Researcher: The target is an Lrp/AsnC family transcriptional regulator from Thermoprotei, possibly just one domain of it. Proteins of this family bind DNA and control transcription. The starting binder is a nanobody, numbered sequentially along its chain.
Target: MEAVLLINCIPGKEDEISQKLRTLPWVKVVYLVYGTYDIVVVIDVPTRDDLRTLVTKHIRGINGILSTTTLLVYERYEGLSV
Starting binder: EVQLVESGGGLVRAGGSLRLSCAASLRSSTLEILLMGWFRQDPGKEREFVAAIYFNLPGTSYPDSVKGRFTISKDNARNAVYLQMNNLKPEDTAVYYCAVLVYNDRTELNDYYWGQGTQVTVSS

Computed backbone of the complex, before any changes:
């Protein structure tokens, strides 16, 4: 199952937190972004229980994360333009 | 509080094998082990990642320098990990540190704890 995490963190910790996130299992990509959120993570996990453990303990447990919002993906379309 | 007990280091000839052990003691029911592993350090250099295994997720991780030669395993009941090191090379000579990533459900934070280190020496 695929999910998108929207993360806010303490200003200045974006790089540190991103390096920790990219080492986690099932993390496909970590984006550092401008705007309302600081970091966006794409995750592909086998089960909902694995997602809960990954998000609540491994991700939210990282010092400097202020909030996370999980968006479960129900459908994905690949772009046709290369 | 988290305490780590390491063992299994020593001197071995190149091509030989060693098995390292590490056990964690958790002093509070609020603590949970997320991951255990090993890092190594030569004098005057930064610590280098060697191996890790998750306790509440599947998976192991190794750098290319040890992949295929080192195997990490765990015993969840004993809060322990083992590093089987085969085909040892002089370049594997280092102090090996056990590390544990622990989640505290009271603070909702995780943090690393480190062992004292054990010397591994591989002679040519």
């Amino acid at each position: 199952m695929e999910a998108v995490l929207l993360i806010n963190c303490i200003p200045g910790k974006e790089d540190e937190i991103s390096q920790k996130l990219r080492t986690l299992p099932w993390v496909k990509v970590v984006y550092l972004v401008y705007g309302t959120y600081d970091i966006v993570v794409v995750i592909d996990v086998p089960t909902r229980d694995d997602l809960r453990t990954l998000v609540t303990k491994h991700i939210r447990g990282i010092n400097g994360i202020l909030s996370t919002t999980t968006l479960l993906v129900y459908e994905r379309y690949e772009g046709l333009s290369v | 509080e988290v305490q780590l007990v390491e063992s299994g280091g020593g001197l071995v000839r190149a091509g030989g094998s060693l098995r390292l052990s590490c056990a964690a003691s958790l002093r509070s029911s609020t603590l949970e082990i997320l991951l255990m592993g090993w890092f190594r350090q030569d004098p005057g250099k930064e610590r280098e990642f060697v191996a890790a295994i998750y306790f509440n997720l599947p998976g192991t991780s190794y750098p290319d320098s040890v992949k295929g030669r080192f195997t990490i395993s765990k015993d969840n009941a004993r809060n322990a990990v083992y590093l089987q090191m085969n085909n040892l090379k002089p370049e594997d000579t280092a102090v090996y540190y056990c590390a544990v990533l622990v989640y505290n459900d009271r603070t909702e934070l995780n943090d690393y704890y480190w062992g004292q280190g054990t010397q591994v020496t591989v002679s040519s």
Which part of the target does it face?

Modeller: A helical face, with target residues K20, R22, T23, D50, T53, L54, K57, H58, R60 and G61, plus the loop residues L24, P25, W26, P46, I62 and N63. It mixes positive charge with greasy and aromatic surface. On the binder, E32 and L34 in CDR1 meet K57. In CDR2, Y54, N56, L57 and P58 cover P25, W26, T53 and H58. In CDR3, Y103 lies on K57, and N110 hydrogen-bonds around K57, H58 and G61. Structures and verdicts alike are computed predictions, not measured affinities.

Researcher: Start in CDR3. Is the L109S+N110E variant better, worse or the same as the incumbent for binding the target?

Modeller: Far worse, by prediction, so the starting design stays the incumbent. L109 only grazes G61 and N63, but N110 bonds through its side chain to the backbone of K57 and H58, and backbone to backbone with G61. The variant has no well-defined arrangement on the target. Glutamate probably cannot stand in for asparagine's neutral amide, though L109S may contribute.

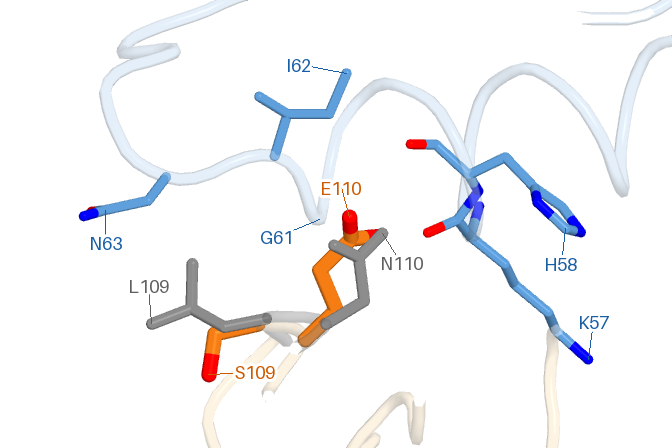
L109S+N110E near target residues K57, H58, G61, I62 and N63, with the old side chains gray, the new ones orange and the target blue. Only one of the repeated predictions is pictured each time, with dashes for its possible hydrogen bonds; only those that persist from model to model count as bonds in the text.

Researcher: Can L34N+Y103S, one change in CDR1 and one in CDR3, be regarded as beneficial for engagement of the target?

Modeller: No, the pair is predicted to be strongly detrimental, and the incumbent stands. L34 rests on K57 and H58, and Y103 also covers K57. Both replacements are smaller or more polar, which likely costs contact over K57. The model doesn't settle on a placement, so the two changes can't be told apart.

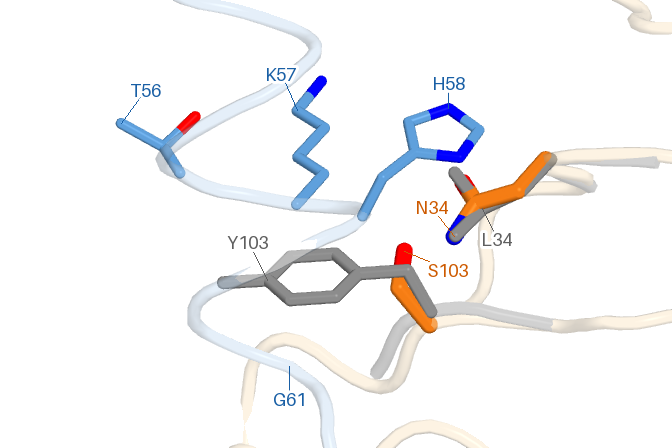
L34N+Y103S laid onto the earlier design's pose, near target residues K57, H58 and G61.

Researcher: I need a binder at least as good as the incumbent. Does L57H+L109R, in CDR2 and CDR3, clear that bar?

Modeller: Yes, it is predicted to match it, no more, so neither change is carried forward. L57 touches P25, W26, T53 and H58. H57 gives up P25 and H58 but hydrogen-bonds to D50, and R109 reaches the backbone of R60. The pose shifts, and N56 loses T53 and H58. Gains and losses seem to cancel.

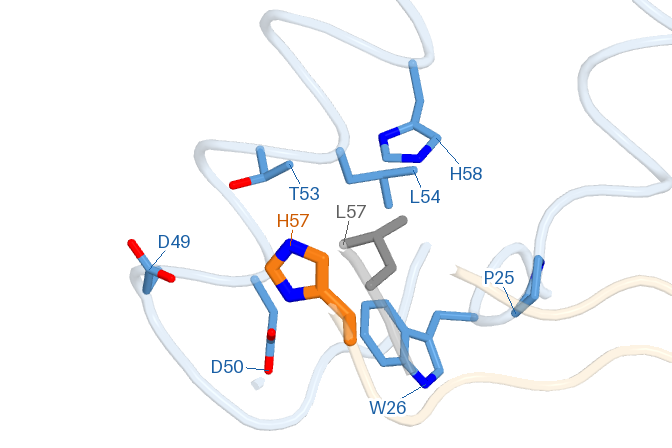
L57H near target residues P25, W26, D50, T53 and H58.

Researcher: Would L34I+L57I be a step backward for this binder?

Modeller: Yes, a large one in the predictions; the incumbent is unchanged. L34 sits over K57 and H58, L57 over P25, W26, T53 and H58. Isoleucine is just as greasy but branches closer to the backbone, so shape may matter here. With no reliable placement for the variant, that remains a guess.

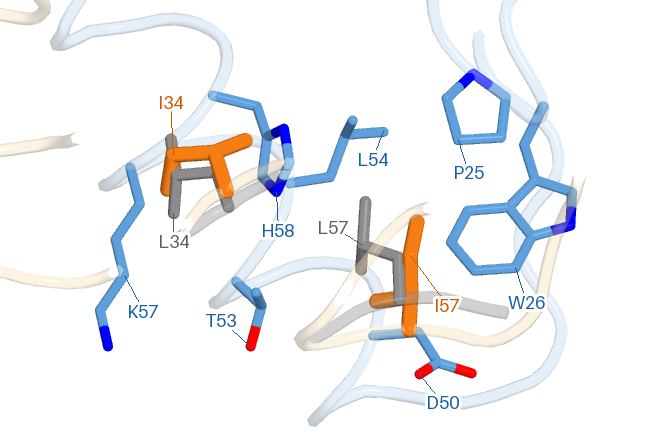
L34I+L57I laid onto the earlier design's pose, near target residues P25, W26, T53, K57 and H58.

Researcher: Does Y103L+E108N, both in CDR3, turn this into a better or a worse binder?

Modeller: A much worse one, as modelled, so the incumbent holds. Y103 lies along K57, while E108 makes only marginal contact with R60 and G61. Leucine keeps some bulk but loses the aromatic ring, which may be what suits the lysine. Again the complex has no dependable arrangement, and E108N can't be ruled out.

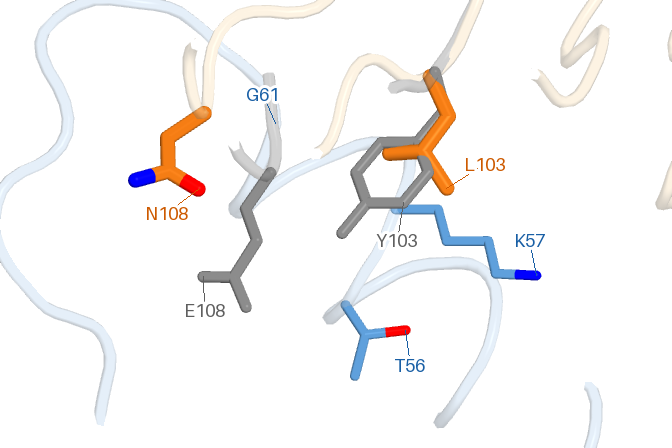
Y103L+E108N laid onto the earlier design's pose, near target residues T56, K57 and G61.

Researcher: Now CDR2. Is the Y54A+N56D variant better, worse or the same as the incumbent?

Modeller: Better, by prediction, and both changes carry forward. A54 drops Y54's contact with H58 and keeps only a trace of P25. D56 keeps the hydrogen bond to the target's H58 and now rests against it too, though it leaves T53. Elsewhere L35 gains P25, F49 gains T23, and Y112 hydrogen-bonds to T23. An acid may suit a histidine that can carry positive charge, but the changes aren't separated.

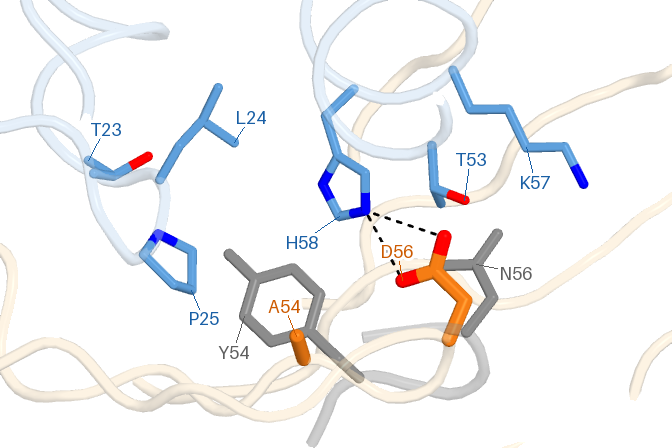
Y54A+N56D near target residues P25, T53, K57 and H58.

Researcher: Can L57Y+P58H, next along the same loop, be regarded as beneficial?

Modeller: Yes, the prediction improves again, and both become part of the incumbent. L57 touches W26, T53 and H58. Y57 keeps all three, adds P25, D50 and L54, and its side chain hydrogen-bonds to P25's backbone. P58 lies on W26; the binder's H58 instead bonds to W26 through its own backbone. Tyrosine's larger, partly polar ring plausibly suits this mixed surface.

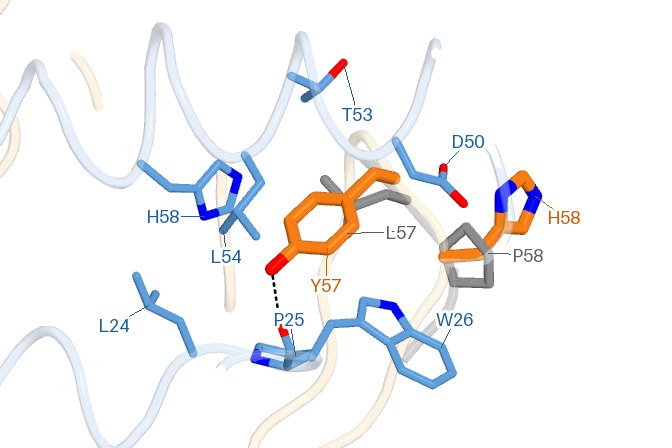
L57Y+P58H near target residues P25, W26, D50, T53, L54 and H58.

Researcher: Does G59N+S61R, still in CDR2, at least equal the incumbent?

Modeller: No, it falls far short in the predictions, and the incumbent stays. N59 gains W26 and P46, and R61 bonds to P25's backbone where S61 bonds to T23's. E46 even forms a salt bridge with R22. But D56 loses T53 and H58. The larger side chains may push the loop out of place; the new contacts alone would not suggest so large a drop.

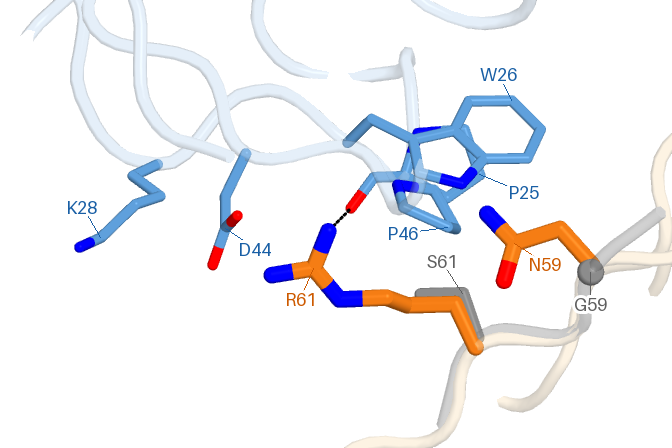
G59N+S61R with the old binder laid onto the new pose, near target residues P25, W26 and P46.

Researcher: Would H58N+E108G, in CDR2 and CDR3, be a step backward?

Modeller: Yes, binding is predicted to worsen, so neither change is kept. The binder's H58 has a backbone hydrogen bond to W26; N58 hardly meets that residue. Y57 also loses D50 and T53, and S61 loses its bond to T23. Position 108 makes marginal contact either way. The weaker hold around W26 may explain the result.

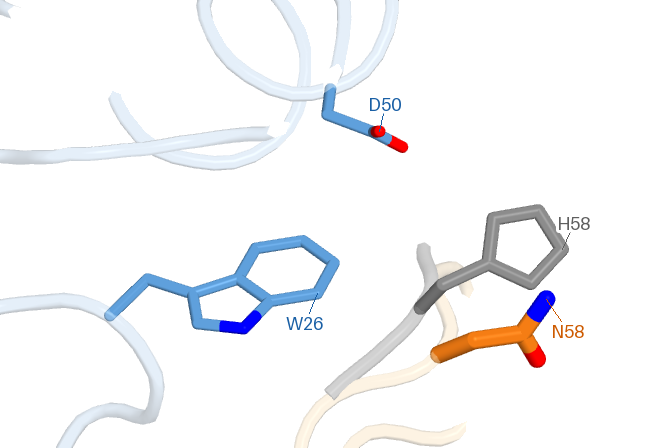
H58N near target residues W26 and D50.

Researcher: Does A54L+G59A make a better or a worse binder?

Modeller: A far worse one, by prediction; the incumbent remains. L54 gains P25 and W26, whereas A59 loses G59's slight touch on the same two residues. The visible cost is at D56, which loses both T53 and H58. Added bulk in the loop may cause that, from either change.

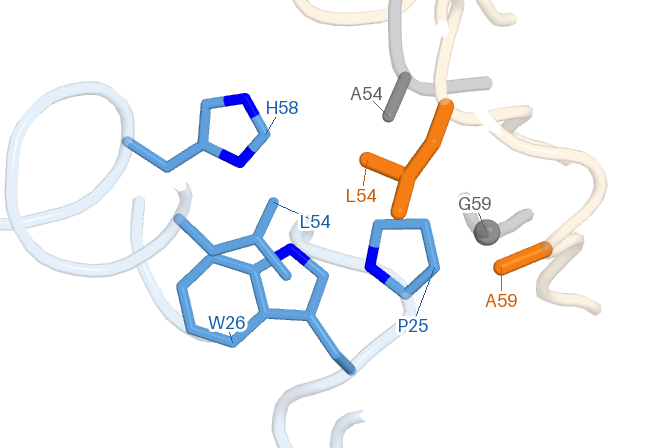
A54L+G59A near target residues P25, W26 and H58.

Researcher: Is the Y57F+S61Y variant better, worse or the same as the incumbent?

Modeller: Far worse, in the model, so Y57 and S61 stay. F57 has no hydroxyl, loses the bond to P25's backbone, and keeps only D50 and T53. Y61 still touches P25 but loses S61's bond to T23's backbone. The binder's H58 also lets go of W26. A new E46 salt bridge with R22 doesn't rescue it. Lost polar contacts are a likely factor, shared between the two positions.

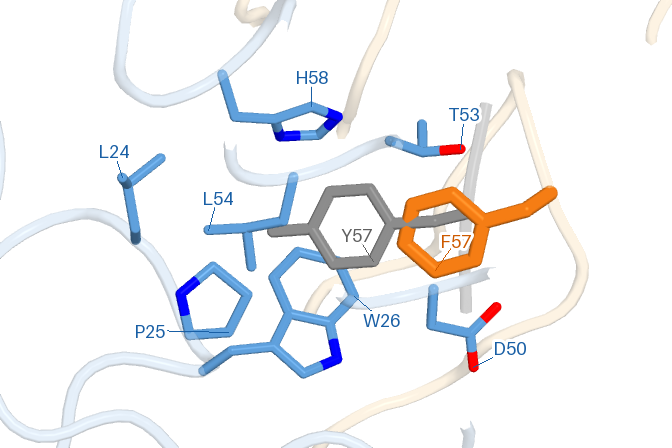
Y57F near target residues P25, W26, D50, T53, L54 and H58.

Researcher: Can Y103H+N110K, both in CDR3, be regarded as beneficial?

Modeller: No, it is predicted to be strongly detrimental, and the incumbent stands. H103 has no lasting contact where Y103 covers K57. K110 still bonds to K57's backbone but loses the hydrogen bonds to H58 and G61. L34 slips off K57 and H58 as well. Lysine next to K57 puts like charges together, a plausible part of the problem.

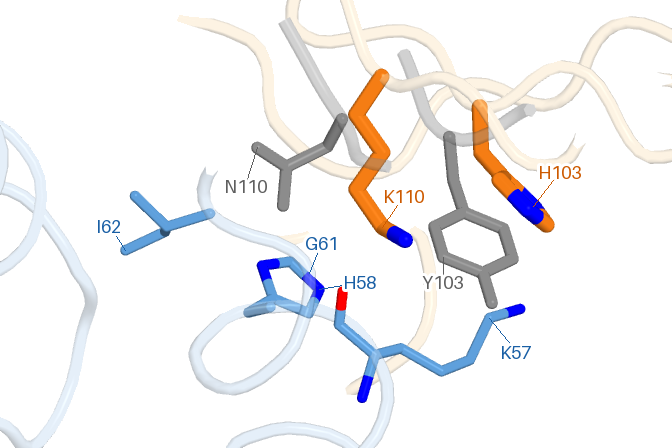
Y103H+N110K near target residues K57, H58, G61 and I62.

Researcher: Does A54V+S61K, in CDR2, clear the incumbent's bar?

Modeller: No, it falls well short in the predictions, so nothing changes. V54 settles on P25, and K61 bonds to the backbone of R22, L24 and V27. Meanwhile Y57 loses P25 entirely and D56 loses T53. The longer lysine may gain its bonds at its neighbours' expense, though A54V could share the blame.

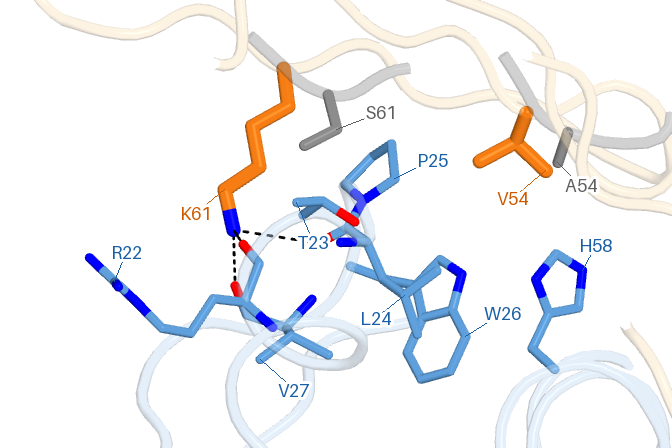
A54V+S61K near target residues R22, L24, P25, V27 and H58.

Researcher: Would D56Y+N110Y, in CDR2 and CDR3, be a step backward?

Modeller: Yes, a large one, as predicted; the incumbent is kept. D56 bonds to the target's H58 and touches T53, while N110 holds K57, H58 and G61. The variant shows no trustworthy placement. Two bulky tyrosines replace two compact polar residues, which may not fit, but the changes can't be separated.

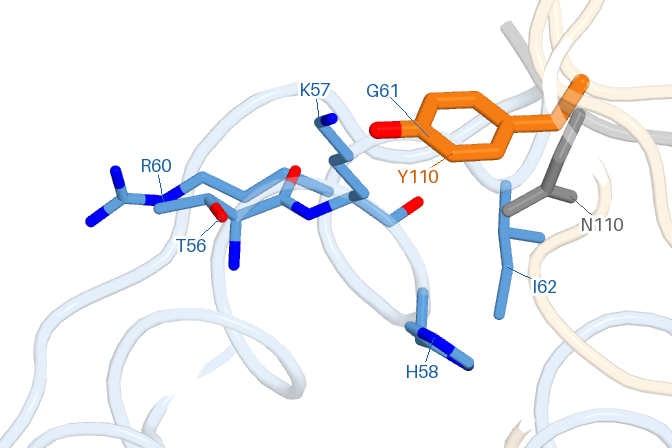
N110Y laid onto the earlier design's pose, near target residues K57, H58, R60 and G61.

Researcher: Does Y57L+H58V turn this into a better or a worse binder?

Modeller: Neither; it is predicted to stay comparable, so the incumbent keeps Y57 and H58. L57 loses P25 and the target's H58 but still covers W26, D50, T53 and L54. V58 keeps the backbone bond to W26. That retained contact may be enough to hold level, so the tyrosine's bond to P25 doesn't look essential.

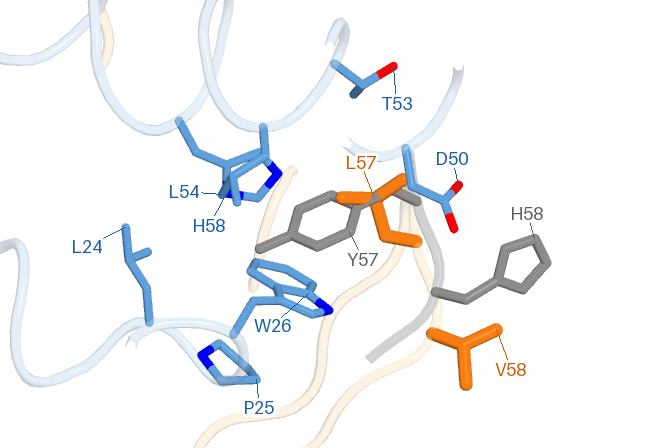
Y57L+H58V near target residues P25, W26, D50, T53, L54 and H58.

Researcher: Is L35Y+E108Y, in CDR1 and CDR3, better, worse or the same?

Modeller: Far worse, according to the predictions, and the incumbent stays. L35 sits on P25 and H58; E108 has little contact to lose. The variant has no clear arrangement on the target. Tyrosine's polar hydroxyl may be unwelcome where leucine sits, but E108Y is an equally open suspect.

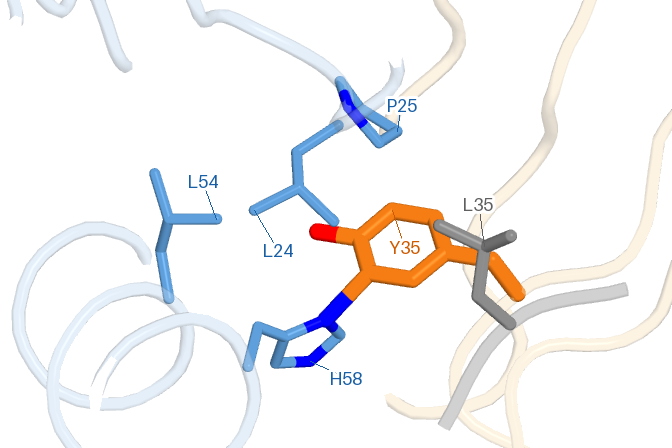
L35Y near target residues L24, P25 and H58.

Researcher: Can G59N+Y103K, in CDR2 and CDR3, be regarded as beneficial?

Modeller: No, it is predicted to be heavily detrimental; neither change is adopted. The binder takes up a different pose, with N59 against I10 and hydrogen-bonded to N63. K103 has no stable contact, whereas Y103 covers K57. Like charges on K103 and K57 probably disfavor the original placement.

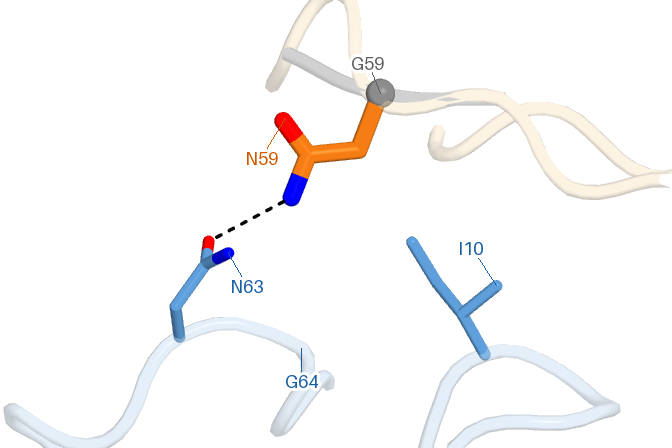
G59N with the old binder laid onto the new pose, near target residues I10 and N63.

Researcher: Does L35F+A54G, in CDR1 and CDR2, at least match the incumbent?

Modeller: Yes, and it is predicted to surpass it, so both changes carry forward. F35 moves from P25 and H58 to L24 and P25, while G54 gives up A54's faint touch on P25. E46 gains a salt bridge with R22, and F49 and A52 gain P25. Y57 loses P25, apparently a tolerable cost. A greasy ring plausibly suits L24 and P25, though A54G may help too.

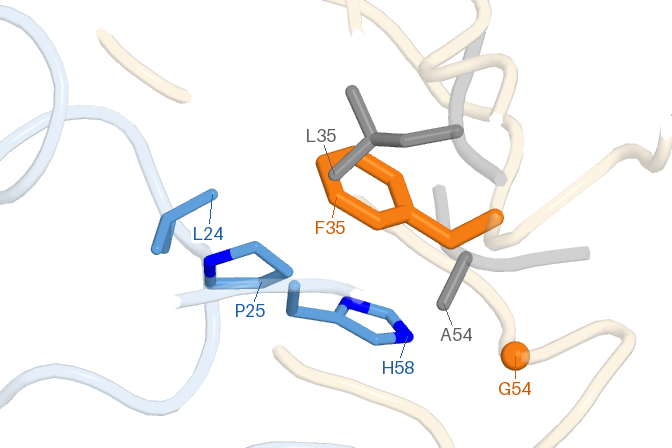
L35F+A54G near target residues L24, P25 and H58.

Researcher: Which design stands as the best overall, then?

Modeller: This last one, carrying L35F, Y54G, N56D, L57Y and P58H relative to the start, and predicted to be far better than it.
Best design: EVQLVESGGGLVRAGGSLRLSCAASLRSSTLEILFMGWFRQDPGKEREFVAAIGFDYHGTSYPDSVKGRFTISKDNARNAVYLQMNNLKPEDTAVYYCAVLVYNDRTELNDYYWGQGTQVTVSS

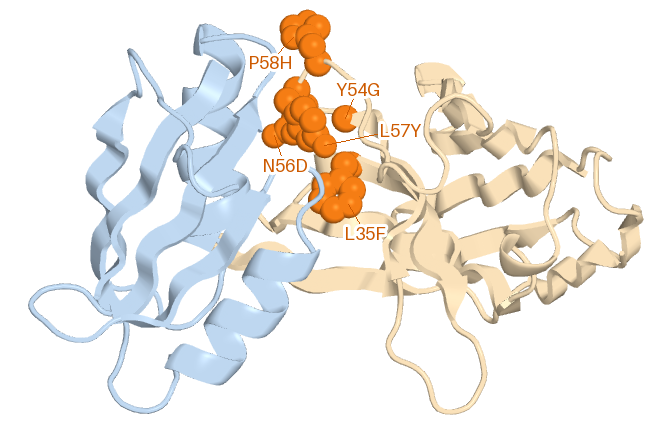
The whole final complex, with the target pale blue, the binder pale orange and the side chains that differ from the start shown as orange spheres.

Researcher: What does this target want from a binder?

Modeller: The predictions favor keeping Y103 over K57 and N110 at K57, H58 and G61: every replacement tried at either position does far worse, though always alongside another change. L34 looks similar, on less evidence. At 35, a greasy phenylalanine is favored over leucine, and tyrosine fares badly, with partners clouding both results.

In CDR2, the predictions favor a small residue at 54, an acid at 56 facing T53 and H58, and a broad side chain at 57 across W26, D50 and L54. Tyrosine serves well at 57, but leucine can hold level. At 58, histidine does well, and in the best design it bonds to D50. G59 and S61 are best left small, since every larger substitute comes with a large predicted loss.

Avoid placing lysine near K57, and don't judge a variant by one new contact: the E46 salt bridge with R22 appears in poor variants as well as in the best one.